Researcher: The target is a ubiquitin-like domain-containing protein from Alphaproteobacteria, possibly just one domain of it.

Target sequence: MSEHGNKTADELEREAKFLKKEIEGVDEVIRSEEKIKHDLEEREQELEEEARRERERDHDHGHDHRVRITVVVNGQPTVVEAKEDETLAEVRKKALHDTQNVAQPPENWEIKNEAGNLLDPEKRVGEYHFGKETTLFLSLKAGVAG

Starting minibinder: SSPEARRGFARFLAQQREILRQEPSPRLEQLLRNYERLLRDQPGIPAGAMLRAYQRESAIIRAQ

Folding the sequences together gives this model.
Amino acid sequence: MSEHGNKTADELEREAKFLKKEIEGVDEVIRSEEKIKHDLEEREQELEEEARRERERDHDHGHDHRVRITVVVNGQPTVVEAKEDETLAEVRKKALHDTQNVAQPPENWEIKNEAGNLLDPEKRVGEYHFGKETTLFLSLKAGVAG
Amino acid sequence: SSPEARRGFARFLAQQREILRQEPSPRLEQLLRNYERLLRDQPGIPAGAMLRAYQRESAIIRAQ
């Protein structure tokens, strides 16, 4: 039996088992993601309350406060220190440089928050009200190379 | 993230490693190593966020 151009039944079964195992793994995490979402909503409320308190204190303090942002580039973490007036595009550029992901131009990378929401690279760090332990994710845009 | 969520992601990665052992892929191997390290070294990163990022990035690799 030749294996020339057609996938064998064994190859198709292996591909199907791969997908099934991946689906099963995702199902296990989905249950815990519902708990994570609840915790994130509580954390969001806490951060909004903290932000209100900080705005009330800002009239008293002029200073060069920096936000430490963990940026994960294809699973590679780096910490970017940024001022509130820096854009996310600038944060992205630093993170790509830090992780040696420079083969693709920065604009081919999407910036997402922990919830998976796409962020606007032209907006400033301060516009997103990032918390003290904020993580952003960079991934290549789908179909950019193709 | 909760310890339960992190254990769930660890199990997911272990399943991915078993699959990769049966069907090797150098690019998926590197991605998997990155997330195993991320889970170990970055306790502040939520497991759901890592799962979502891994799945997108691995799908991009498989579409190549």

Modeller: All the structures and outcomes here are computed, not measured in an assay.

Researcher: What does F9I+R62F do to the binder?

Modeller: It is predicted to impair binding severely. Binder F9, in helix 1, only grazes target V29, and R62, in helix 3, has no lasting contact, yet the candidate has no reliable docking position. Those sparse contacts don't explain the loss.

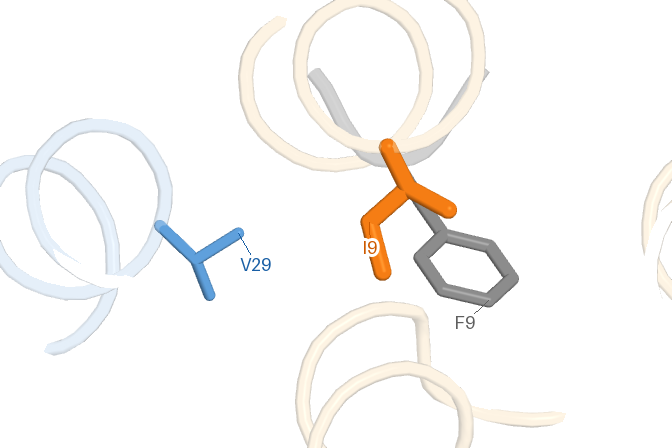
F9I is shown beside target V29, with the old side chain gray, the new one orange and target residues blue. The close-ups each come from a single predicted structure, whose polar contacts are dashed; a bond that most other predictions lack is treated as absent in the text.

Researcher: And I45L, in the loop before helix 3?

Modeller: That is predicted to impair binding. Binder I45 rests on target T135. Leucine keeps that contact and adds target F137, while binder I60 meets target L140. The added contacts don't account for the outcome, though isoleucine's earlier branching may suit this loop better.

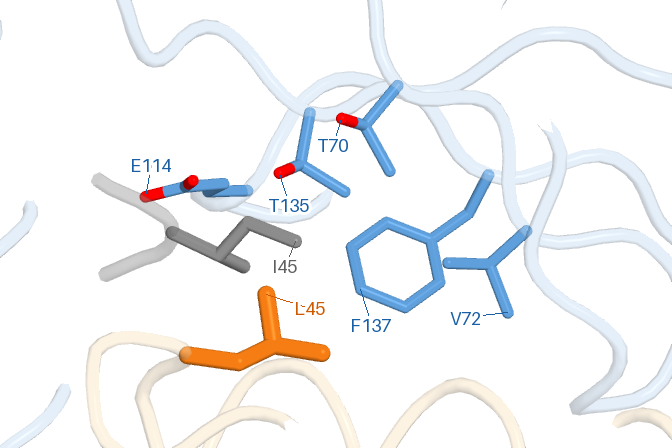
I45L is shown with target residues including E114, T135 and F137.

Researcher: How does G48N+E57H fare?

Modeller: The pair is predicted to impair binding sharply, leaving no dependable pose. Both sit in helix 3, where binder G48 brushes target E33 and I36, and E57 lies against target N74 and hydrogen-bonds to S139. Asparagine might crowd the first site, or histidine might be a poor substitute for the acid.

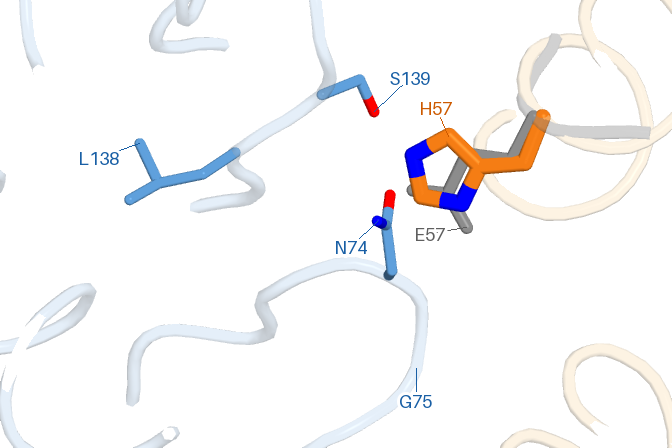
E57H is overlaid on the earlier design's pose, near target N74, G75, L138 and S139.

Researcher: What about Y35W+L38N in helix 2?

Modeller: They are predicted to impair binding greatly, and the complex becomes uncertain. Binder Y35 covers target N74 and G75, while L38 sits on target V72 and P77. A larger ring may not fit that turn, and a polar amide is a poor match for valine and proline. Either could be responsible.

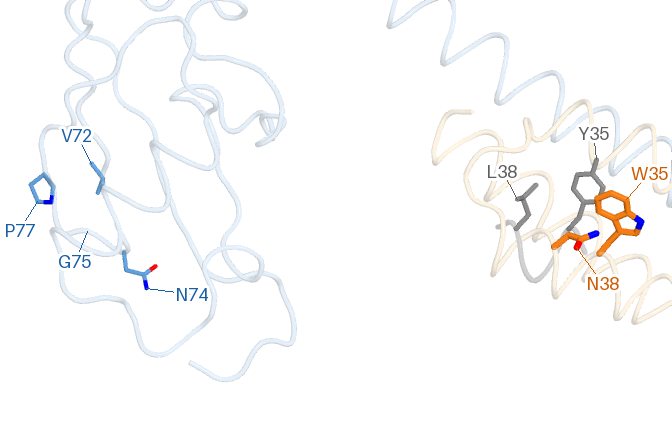
Y35W and L38N appear with target V72, N74, G75 and P77.

Researcher: What happens with L38M+P46G?

Modeller: This candidate is predicted to impair binding, and it cannot be placed reliably. Methionine is hydrophobic, but more flexible than the leucine on target V72 and P77. Glycine removes the binder loop's proline ring, which leans on target E114. Either might loosen the fit.

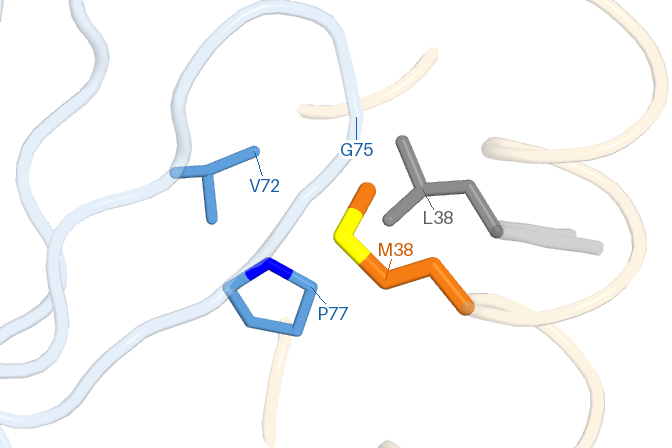
L38M is shown against target V72, G75 and P77.

Researcher: And L38M+E57R?

Modeller: That combination is predicted to impair binding heavily, with no trustworthy pose. Besides changing the contact with target V72 and P77, it puts a long, positive side chain where the binder's acid hydrogen-bonds to target S139. Methionine's own effect remains unknown.

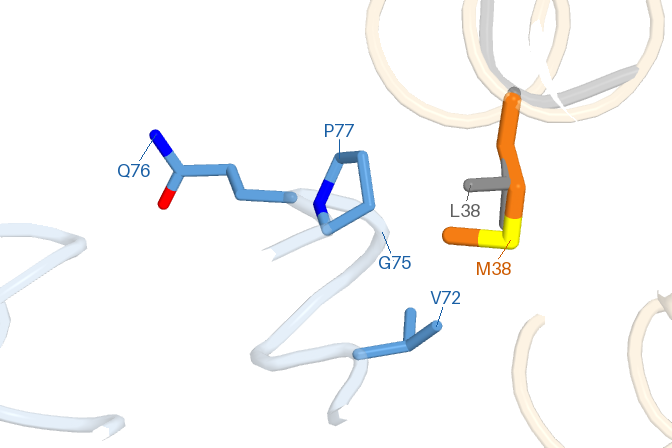
L38M is superimposed on the earlier design's pose, beside target V72, G75, Q76 and P77.

Researcher: How about A53P+E57A?

Modeller: They too are predicted to impair binding badly, and no convincing complex forms. Binder A53 nestles against target F137, and proline there could distort helix 3. Alanine at binder position 57 cannot make the side-chain hydrogen bond to target S139. The two effects can't be separated.

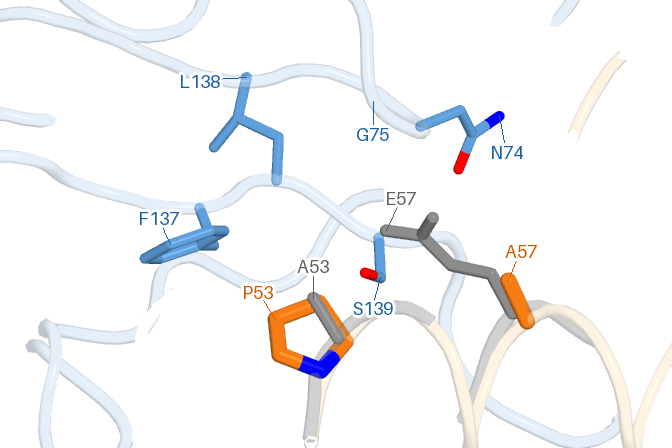
A53P and E57A are laid onto the earlier design's pose, near target N74, F137 and S139.

Researcher: What comes of R11Y+Y35R?

Modeller: The edits are predicted to impair binding by a wide margin, leaving the pose unresolved. Tyrosine cannot keep the salt bridge from binder R11, in helix 1, to target E28. Arginine replaces the flat ring over target N74 and G75 with a flexible, charged chain. Both are plausible causes.

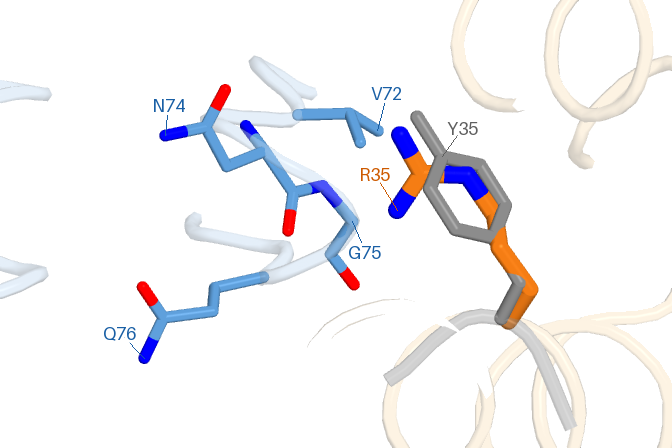
Y35R is overlaid on the earlier design's pose, with target V72, N74, G75 and Q76.

Researcher: What does R27E+E57D do?

Modeller: It is predicted to improve binding, and becomes the best design so far. Binder position 27, in helix 2, has no steady contact with either residue. The shorter D57 keeps the negative charge but gives up the hydrogen bond, only skimming target N74, G75, L138 and S139. Meanwhile binder R56 hydrogen-bonds to the backbone of target L140, and binder I60 settles against that leucine. Neither edit can be credited yet.

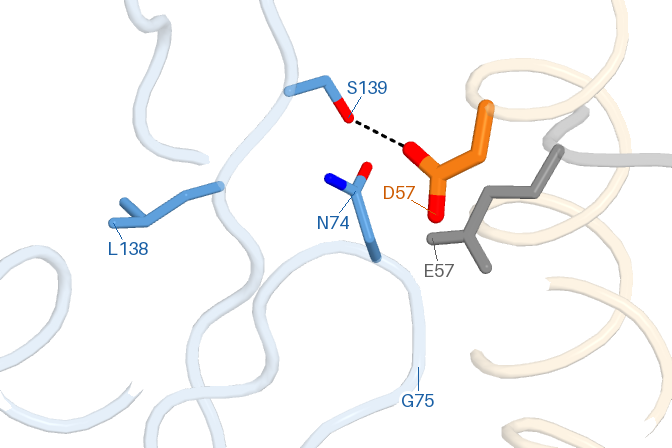
E57D is shown with target N74, G75, L138 and S139.

Researcher: Suppose D57E restores the glutamate, with E27 kept?

Modeller: That is predicted to leave binding about the same, so D57 stays. Glutamate regains its contact with target N74 and its hydrogen bond to S139. However, the pose shifts: binder R11 loses its salt bridge to target E28, and binder Q15 leaves target F18 and E22. Either acid seems to serve, which hints that R27E contributes to the earlier gain, although its contacts don't show how.

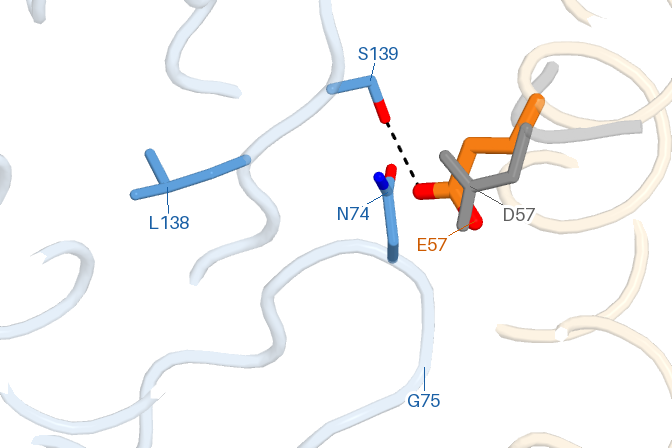
D57E appears among target N74, G75, L138 and S139.

Researcher: And G8A+Q22K?

Modeller: Together they are predicted to improve binding, and both carry forward. Binder G8 grazes target G25, E28 and V29, whereas A8 just reaches target I23. Binder K22 skims target L12, where Q22 has no regular partner, and binder Q15 loses target F18. Such faint contacts explain little. Alanine favors a helix more than glycine does, so it may steady helix 1, but its effect isn't isolated.

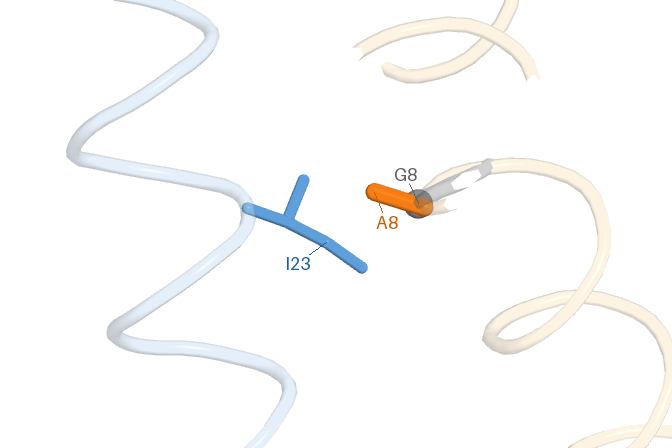
G8A is shown near target I23, with the old binder laid onto the new pose.

Researcher: What is the effect of R56A in helix 3?

Modeller: It is predicted to improve binding, giving a new best design so far. Binder R56 forms a salt bridge with target E110, hydrogen-bonds to the backbone of L140 and touches A142, but it also lies near the positive K112. Alanine gives all that up and merely brushes target S139, while binder P46 gains target I36. Relief from charge repulsion, or from fitting a long side chain, may outweigh the lost bonds.

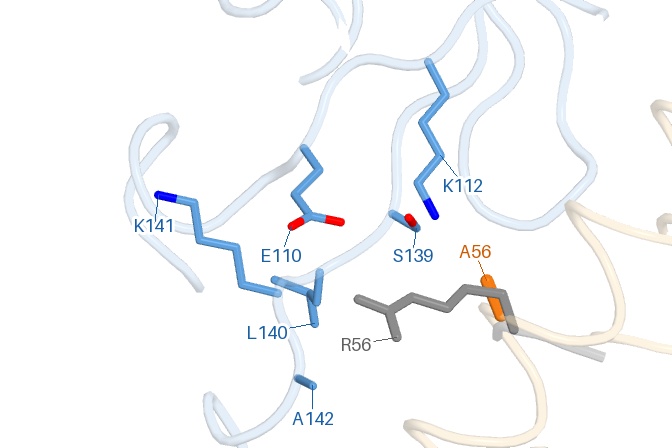
R56A is shown with target residues including E110, K112, S139, L140 and A142.

Researcher: How does F9Y+K22E compare?

Modeller: Predicted binding is essentially unchanged, so neither edit is kept. In the best design so far, neither helix 1 position holds a steady contact. Binder Y9 adds none, while E22 reaches target L12. The pose moves, separating binder P46 from target I36 and breaking the salt bridge between binder R52 and target E33. The changes may offset one another.

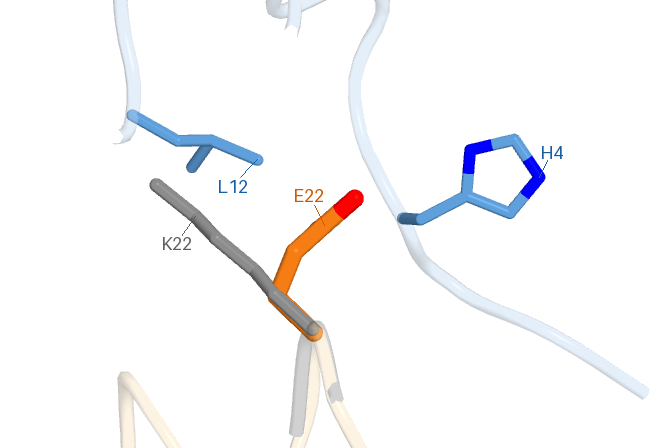
K22E is shown near target H4 and L12, with the old binder placed on the new pose.

Researcher: What about A5Y+N34L?

Modeller: They are predicted to impair binding substantially. In helix 1, binder A5 grazes target V29 and S32, and tyrosine leans on S32 and K35. In helix 2, leucine keeps target G75 and adds Q76, but cannot make binder N34's hydrogen bond to the backbone of target N74. Binder L31 and Y35 also lose N74, although binder D57 gains it. A weaker hold on that turn is a likely cause, but the tyrosine could contribute.

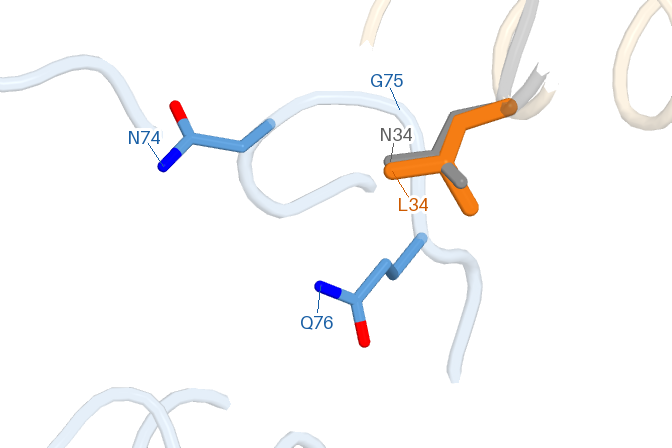
N34L appears with target N74, G75 and Q76, with the old binder laid onto the new pose.

Researcher: And E4N+L38F?

Modeller: This pair is predicted to impair binding strongly. Binder E4, in helix 1, only brushes target E28, and asparagine has no stable contact. Phenylalanine keeps target V72 and P77 and extends to F137. However, binder I45 loses target F137, which it had by now acquired, P46 loses target I36, and R52 loses its salt bridge to target E33. The ring may push neighboring binder residues aside, though it isn't tested alone.

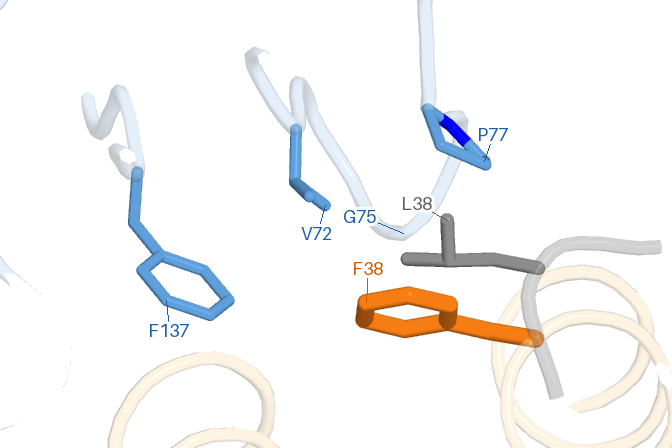
L38F is shown against target V72, G75, P77 and F137.

Researcher: What does F9Y do by itself?

Modeller: It is predicted to make little difference to binding and isn't kept. Neither ring engages the target consistently, so the added hydroxyl has no evident partner there. This also suggests that K22E is roughly neutral in the earlier pair.

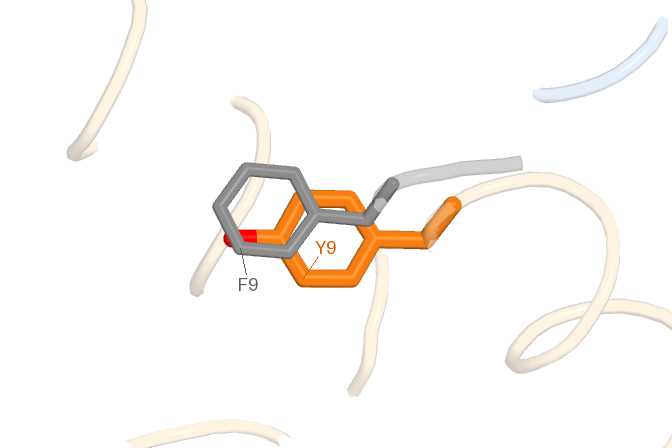
F9Y is shown with no target residue close enough to be drawn.

Researcher: What happens with A49W?

Modeller: That edit alone is predicted to impair binding drastically. Binder A49, early in helix 3, tucks its methyl group against target E114 and F137. With tryptophan there is no credible pose, probably because the space cannot take so large a ring.

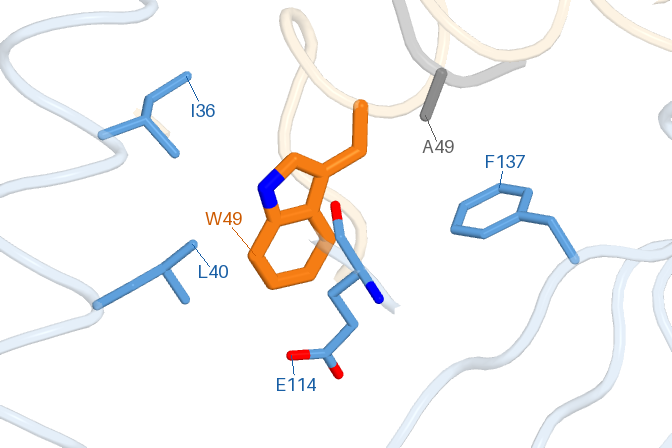
A49W is shown among target I36, L40, E114 and F137.

Researcher: And D57L?

Modeller: Leucine is predicted to impair binding markedly, leaving no reliable complex. Binder D57 only lightly touches target N74, G75, L138 and S139, yet a nonpolar residue of similar size cannot replace it. The site seems to favor an acid, which fits the tolerance for glutamate and the losses in candidates carrying histidine, arginine or alanine there.

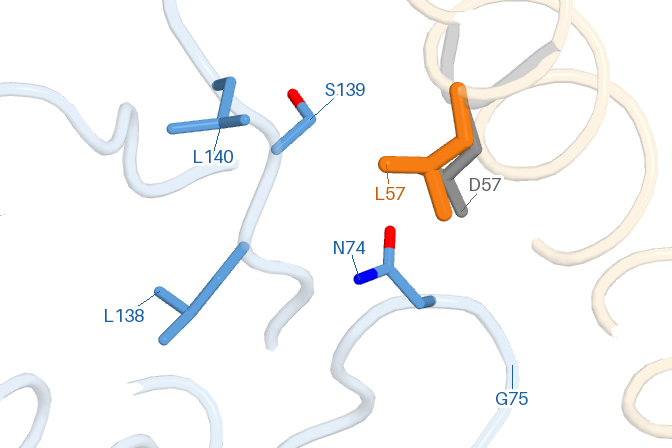
D57L is overlaid on the earlier design's pose, near target N74, G75, L138, S139 and L140.

Researcher: Which design is best overall?

Modeller: The one carrying G8A+Q22K+R27E+R56A+E57D. It is predicted to bind far better than the start, with a confidently modelled interface.

Final sequence: SSPEARRAFARFLAQQREILRKEPSPELEQLLRNYERLLRDQPGIPAGAMLRAYQADSAIIRAQ

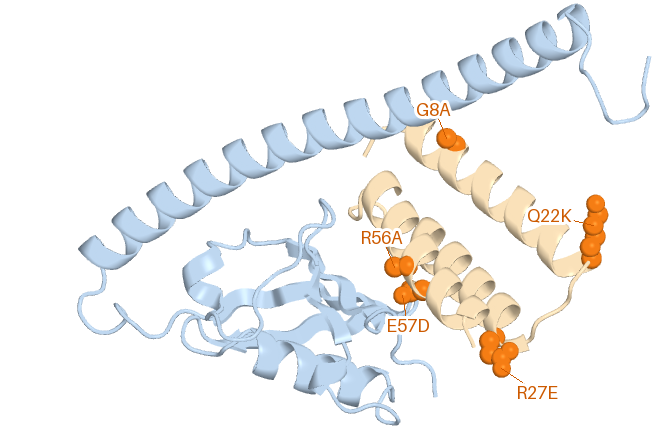
The whole final complex is shown with the target pale blue, the binder pale orange and side chains that differ from the start as orange spheres.

Researcher: So what does this target want from a binder?

Modeller: The predictions favor an interface carried by helices 2 and 3 and the loop between them. Binder L31, N34 and Y35 hold the target's N74–G75 turn, with the asparagine hydrogen-bonding to its backbone. Binder L38 covers target V72 and P77. Every candidate altering binder position 34, 35 or 38 does worse, though always with a second edit.

Around target F137, they favor isoleucine over leucine at binder position 45 and small residues at 49 and 53. Binder P46 rests on target I36 and E114, while binder R52 pairs with target E33 and hydrogen-bonds to the backbone of E114 and A115. Further along, the modelled preference is for alanine over arginine at binder position 56 and an acid at 57, with I60 on target L140 and Q64 on target A145.

The predictions argue against bulk at binder position 49, arginine beside target K112, and leucine in place of the acid at 57. They also caution against counting on extra hydrophobic contact, which here can accompany weaker predicted binding.